Target, bacterial nitrogen regulatory protein P-II: MKKIEAIIKPFKLDEVKEALQDVGVQGLSVIEVKGFGRQKGHTELYRGAEYVVDFLPKVKIEVVLPEDMVEGAIEAIIDAARTDKIGDGKIFVSNVEQVVRIRTGETGIDAI

Starting design, a 68-residue minibinder: GEEEQEEEDRRFYRVMMRIFLRSIREYAEENGIPRIDEVRDDGNDVIFRAGDVTFWFDADEIIEARRQ

Predicted complex (target, then binder):
Amino acid sequence: MKKIEAIIKPFKLDEVKEALQDVGVQGLSVIEVKGFGRQKGHTELYRGAEYVVDFLPKVKIEVVLPEDMVEGAIEAIIDAARTDKIGDGKIFVSNVEQVVRIRTGETGIDAI
Amino acid sequence: GEEEQEEEDRRFYRVMMRIFLRSIREYAEENGIPRIDEVRDDGNDVIFRAGDVTFWFDADEIIEARRQ
């Protein structure tokens, strides 16, 4: 089992959700994230160059999937979230040792 | 050369990280948040949490943005 955490631009959230549904992904979590990056606001100097940095709104999508769905889910997220501009985001993939459904006590793949 | 660019990137990283950490501390102070938790630091992606807010520093994106 793998956990996918995708941090993406907020306006791409609906497209990514639809793309994931299209590849059979159900049940995901959405978390607000502040990404540190370039925007209008604070000005910082580095070697005489001005850099405008502040926090930008992002969203994180989390879902746990069987191994055989992971590649398709990643491709769906990339295709839906990509603008080919800075700030498109990043996908983290990690192992999940155990999942337990609280209501039933089901474990592992049966609990996702 | 490549060695000079890598040194430049490391110096820029340290400056930006200092600003990132300062900004989180200011956010926590302004909002009365008593604790800031480090969630991840693998040298490239640094994530902190203050209250219900998650803060993300993406070193690759920040270094790339400077070059543009």

The site lay along a target strand, where K34 and F36 formed backbone hydrogen bonds with the binder's third strand. The binder's helices covered the target's aromatic F36, Y46, Y51 and F55, while its sheet reached target I7, K90 and F92. All structures and binding outcomes here were computed, not measured. Each round was compared with the baseline, the best design up to that point.

## Round 1: R11E+D58W

R11E+D58W was predicted to render the binder less potent at binding than the starting design. Binder R11, in the first helix, had sat near the like-charged target R47, and binder D58, in the third strand, had formed a salt bridge with target K90. The variant could not be placed reliably on the target. Trading that bridge for a bulky ring may have outweighed any relief of repulsion, and neither swap was kept.

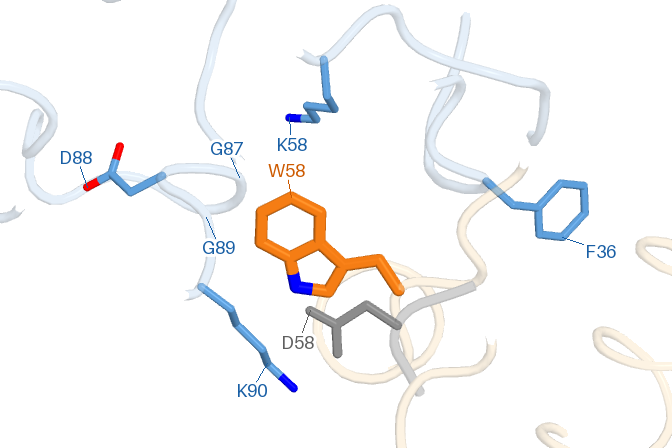
D58W near target K58, D88 and K90, with the old side chain gray, the new one orange and target residues blue. In every panel, a dashed line is a polar contact in that particular model; a bond that most other predictions lack is treated as absent in the text.

## Round 2: R66H

The computed verdict on R66H was improved binding. In the second helix, arginine had rested against target Y51; histidine hydrogen-bonded to it and also touched target Y46. A compact polar ring apparently suited these tyrosines, even though binder A65 lost its hydrogen bond to target R38 and binder Q68 left target I86. R66H entered the baseline.

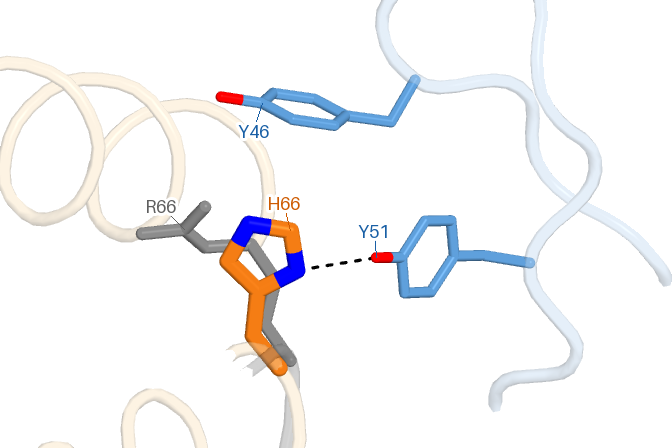
R66H beside target Y46 and Y51.

## Round 3: A28M+E61A

Under A28M+E61A, the modelled interface became neither clearly stronger nor weaker. Position 28, in the first helix, made no lasting target contact with either side chain. In the second helix, E61 had touched target I86 and hydrogen-bonded to the backbone of target G87, whereas alanine only grazed them. A new salt bridge from binder R40 to target E5 may have helped compensate, and the bridge to target K90 passed from binder D58 to D60. The baseline stood.

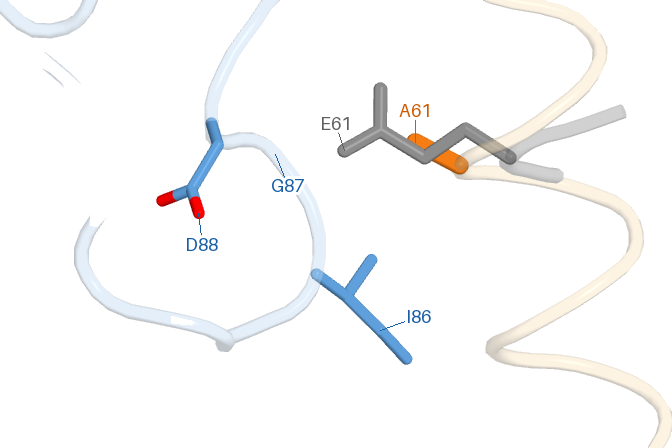
E61A beside target I86, G87 and D88.

## Round 4: F48I+D58N

The F48I+D58N variant, set against the baseline, was a stronger predicted binder. Position 48, in the second strand, stayed off the interface. Binder N58 offered target K90 a hydrogen bond in place of the salt bridge, while binder D60 took up the charge pairing. This arrangement may have served the lysine better, although an effect of F48I on the binder's fold could not be excluded. Both swaps were carried forward.

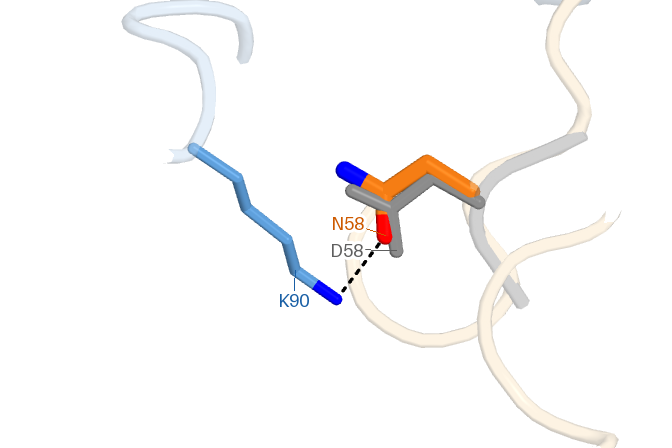
D58N beside target K90.

## Round 5: R40F+E64Y

The R40F+E64Y mutant was expected to bind far less avidly than the baseline. Position 40, in the first strand, still lay against target F92, and position 64, in the second helix, still met target I86. These contacts did not explain the large cost of exchanging two charged residues for aromatics. The pair was dropped.

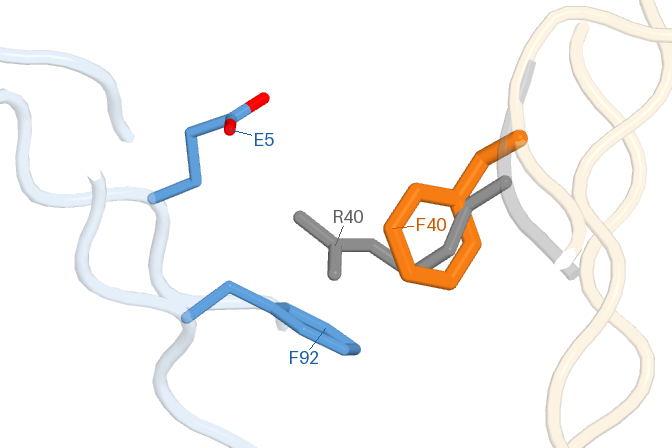
R40F beside target E5 and F92.

## Round 6: F20L

What F20L produced was much weaker predicted binding. From the first helix, F20 had bridged target F36 and F55; with leucine, no dependable binding geometry emerged. Leucine is hydrophobic too, but it probably lacked the reach and flat face needed against those rings. F20 stayed.

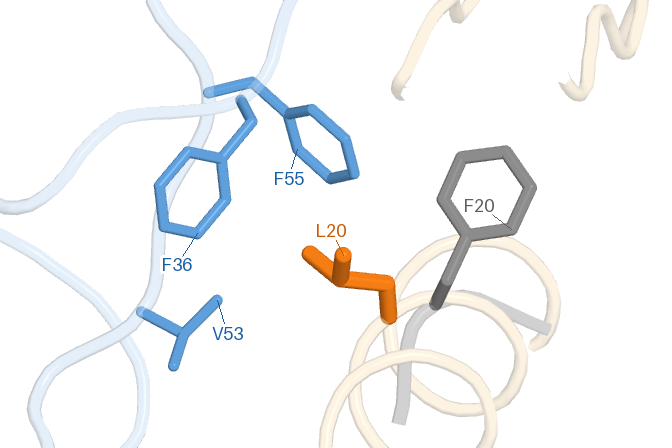
F20L among target F36, V53 and F55.

## Round 7: I62F+E64F

I62F+E64F rendered the binder far less potent in modelled binding. In the second helix, I62 had touched target F36, and phenylalanine extended to target G37, R38 and V53 as well. However, binder position 64 let go of target I86, and binder E8 and M16 no longer nestled against target Y46 and F36, respectively. The added bulk may have displaced neighbouring contacts. Neither swap was retained.

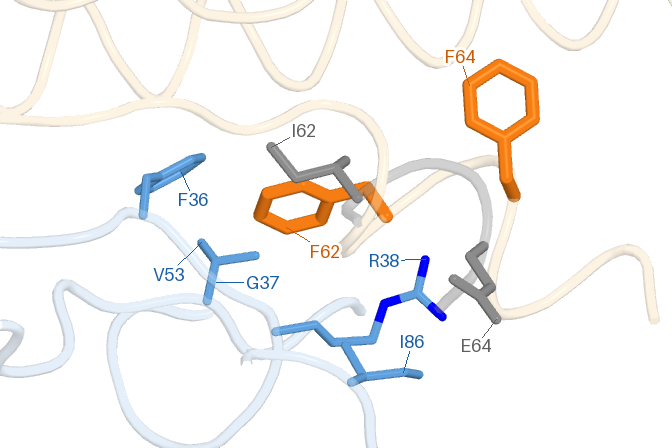
I62F+E64F with target F36, G37, R38, V53 and I86.

## Round 8: E61L

The predicted verdict on E61L was reduced binding. Leucine preserved contact with target I86 but could not hydrogen-bond to the backbone of target G87. Alanine had given up the same bond in round 3 without a net penalty, so the trouble may have been a larger nonpolar group beside polar backbone. The baseline was unchanged.

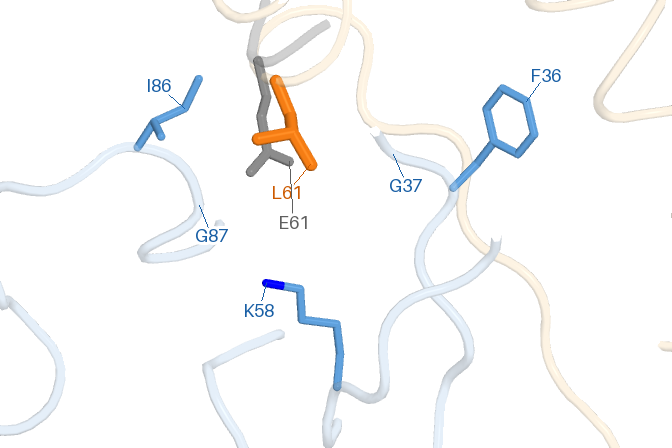
E61L near target K58, I86 and G87.

## Round 9: I19E+H66F

Under I19E+H66F, the computed interface became much weaker. Binder I19, in the first helix, had lain against target F36 and E44, and binder H66 had engaged target Y46 and Y51. The variant's placement was too uncertain to assign contacts. Glutamate plausibly brought charge against a nonpolar ring and another acid, while phenylalanine lacked histidine's polar atoms. Their effects could not be separated, and both were discarded.

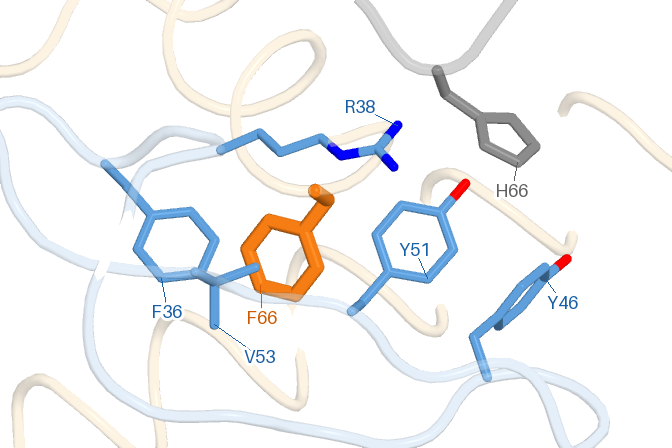
H66F, laid onto the earlier design's pose, near target R38, Y46 and Y51.

## Round 10: D42L+E61A

Set against the baseline, the D42L+E61A variant was a stronger binder in the prediction. Loop residue D42 had made no consistent target contact, but leucine settled onto target F92 as binder R40 left it. Binder A61 only brushed target I86, and binder Y27 gained contact with target K34. Since E61A had brought no net gain in round 3, covering the ring with leucine was the likelier benefit, though it was not tested alone. Both swaps joined the baseline.

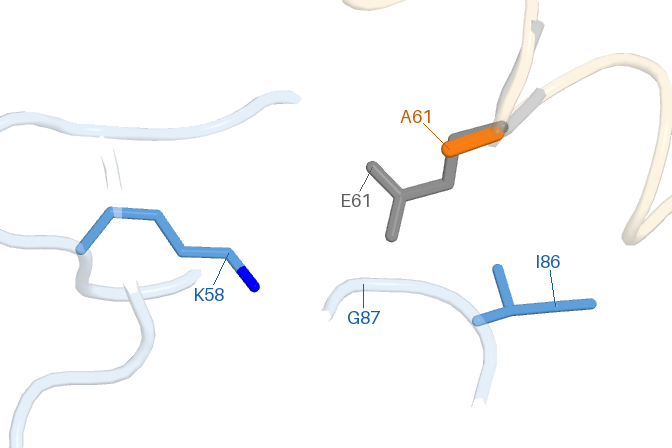
E61A near target K58, I86 and G87.

## Round 11: F20W+W56E

The F20W+W56E mutant was predicted to bind much less avidly than the baseline. Binder W56, in the third strand, had paired its backbone with target K34 and F36 while touching target I7, G89 and K90. No reliable complex was obtained for the variant. Glutamate probably sacrificed that broad packing, and tryptophan at binder position 20 may have crowded target F36 and F55. Neither swap was kept.

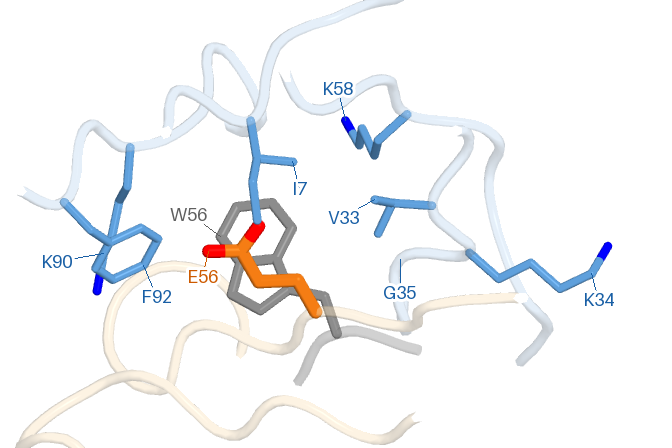
W56E, laid onto the earlier design's pose, near target I7, K58, K90 and F92.

## Round 12: Y27L+I62V

What Y27L+I62V produced in the model was far weaker binding. Position 27, in the first helix, shifted from target K34 to target F55, while the smaller V62 still touched target F36. Binder N58 lost its hydrogen bond to target K90. Shrinking both side chains may have loosened the fit despite some new packing elsewhere, and the baseline stood.

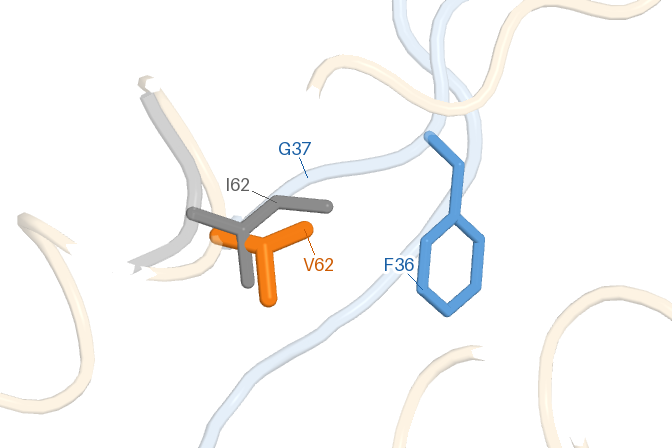
I62V beside target F36 and G37.

## Round 13: E8S

E8S was predicted to leave the binder less potent at binding than the baseline. In the first helix, E8 had formed a salt bridge with target R47 and had both touched and hydrogen-bonded to target Y46. Serine, presumably too short as well as uncharged, maintained none of this. Binder H66 and N58 also lost their hydrogen bonds to the target. E8 was retained.

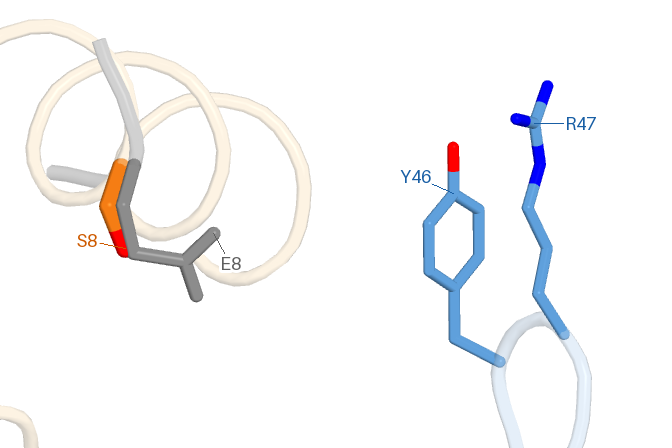
E8S beside target Y46 and R47.

## Round 14: F12L+I19V+F57Y

The computed verdict on F12L+I19V+F57Y was essentially unchanged binding. In the first helix, L12 kept target Y46 but lost target Y51, which binder M16 picked up. Binder V19 kept target F36 but lost target E44, and Y57, in the third strand, still met target F36. Continued coverage of the target's rings may explain the tolerance. The swaps were not adopted.

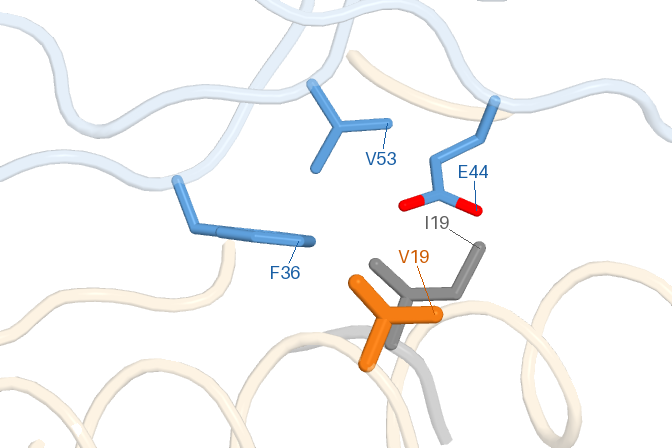
I19V near target F36, E44 and V53.

## Round 15: R11A+Y13K+I62L

Under R11A+Y13K+I62L, the predicted interface became stronger. Alanine at binder position 11 removed a positive charge beside target R47, while position 13, in the same helix, remained off the interface. Binder L62 kept target F36 and added target G37. Reduced repulsion, a better fit or both may have outweighed the hydrogen bonds lost by binder E8 and H66. All three swaps were carried forward.

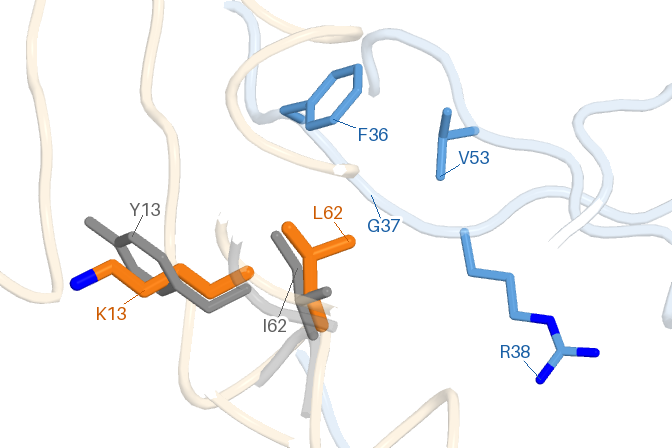
I62L and Y13K, shown with target F36, G37, R38 and V53.

## Round 16: F57Y

The F57Y variant was a weaker predicted binder than the baseline. Either ring lay against target F36, so the contacts gave no explanation. The same swap had been part of a neutral combination in round 14, suggesting that the hydroxyl's cost depended on its surroundings or had been offset there. F57 stayed.

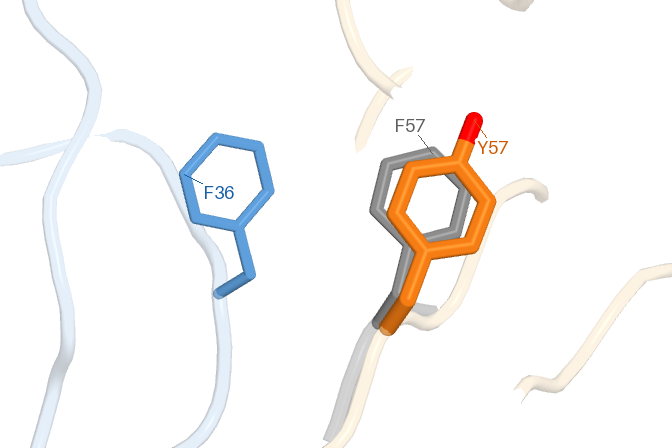
F57Y beside target F36.

## Round 17: I19A+D45N+W56F

The I19A+D45N+W56F mutant was expected to bind less avidly than the baseline. Binder A19 still touched target F36 and E44. In the second strand, N45 replaced the salt bridge to target K90 with a hydrogen bond. Binder F56 preserved the strand pairing and contact with target I7 and gained target F92, but lost target G35, K58, G89 and K90. A poorer hold around target K90, which also lost its bond to binder N58, was a plausible cause. None of the swaps was kept.

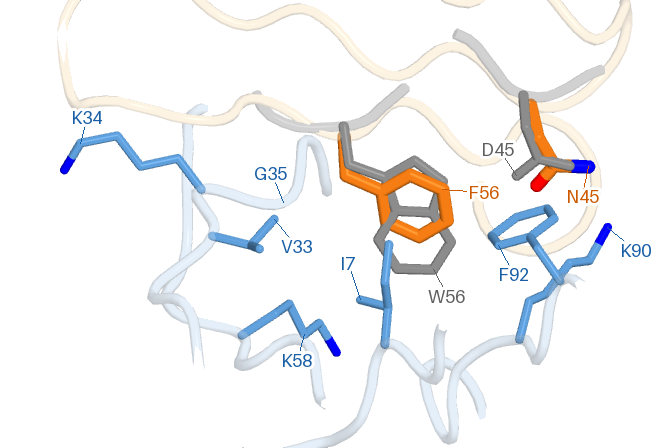
W56F and D45N near target I7, K58, K90 and F92.

## The resulting design

The best design came from round 15 and carried R11A+Y13K+D42L+F48I+D58N+E61A+I62L+R66H. Its interface was confidently modelled, and its predicted binding was far better than that of the start.

Its sequence: GEEEQEEEDRAFKRVMMRIFLRSIREYAEENGIPRIDEVRDLGNDVIIRAGDVTFWFNADALIEAHRQ

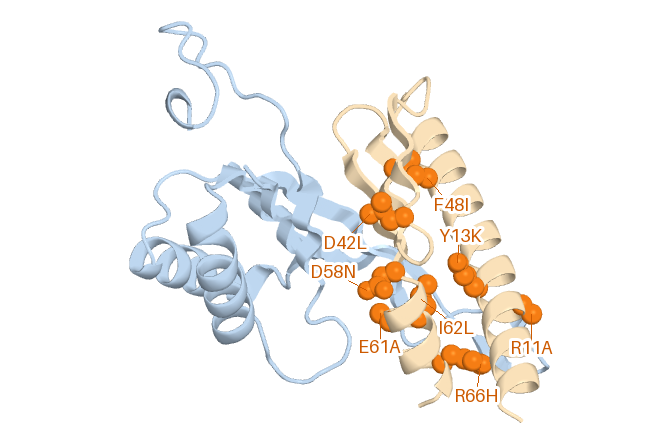
The whole complex, with the target pale blue, the binder pale orange and side chains that differ from the start as orange spheres.

The predictions favored a binder whose third strand paired with target K34 and F36 through T54 and W56, with a broad tryptophan ring at 56. Around target F36, they favored closely fitted nonpolar side chains: phenylalanine at binder positions 20 and 57, isoleucine or perhaps valine at 19, and leucine at 62. The target's Y46, R47 and Y51 were best served by binder E8, a hydrophobic residue at 12, histidine at 66 and possibly a neutral residue at 11. Target K90 was best surrounded by binder D45, N58 and D60, with binder L42 covering target F92.

Single swaps argued against serine at binder position 8, leucine at 20 or 61, and tyrosine at 57. Less certainly, because the swaps came in groups, the predictions also disfavored acids at the nonpolar positions 19 and 56, and new aromatic rings at 40, 58, 62 and 64.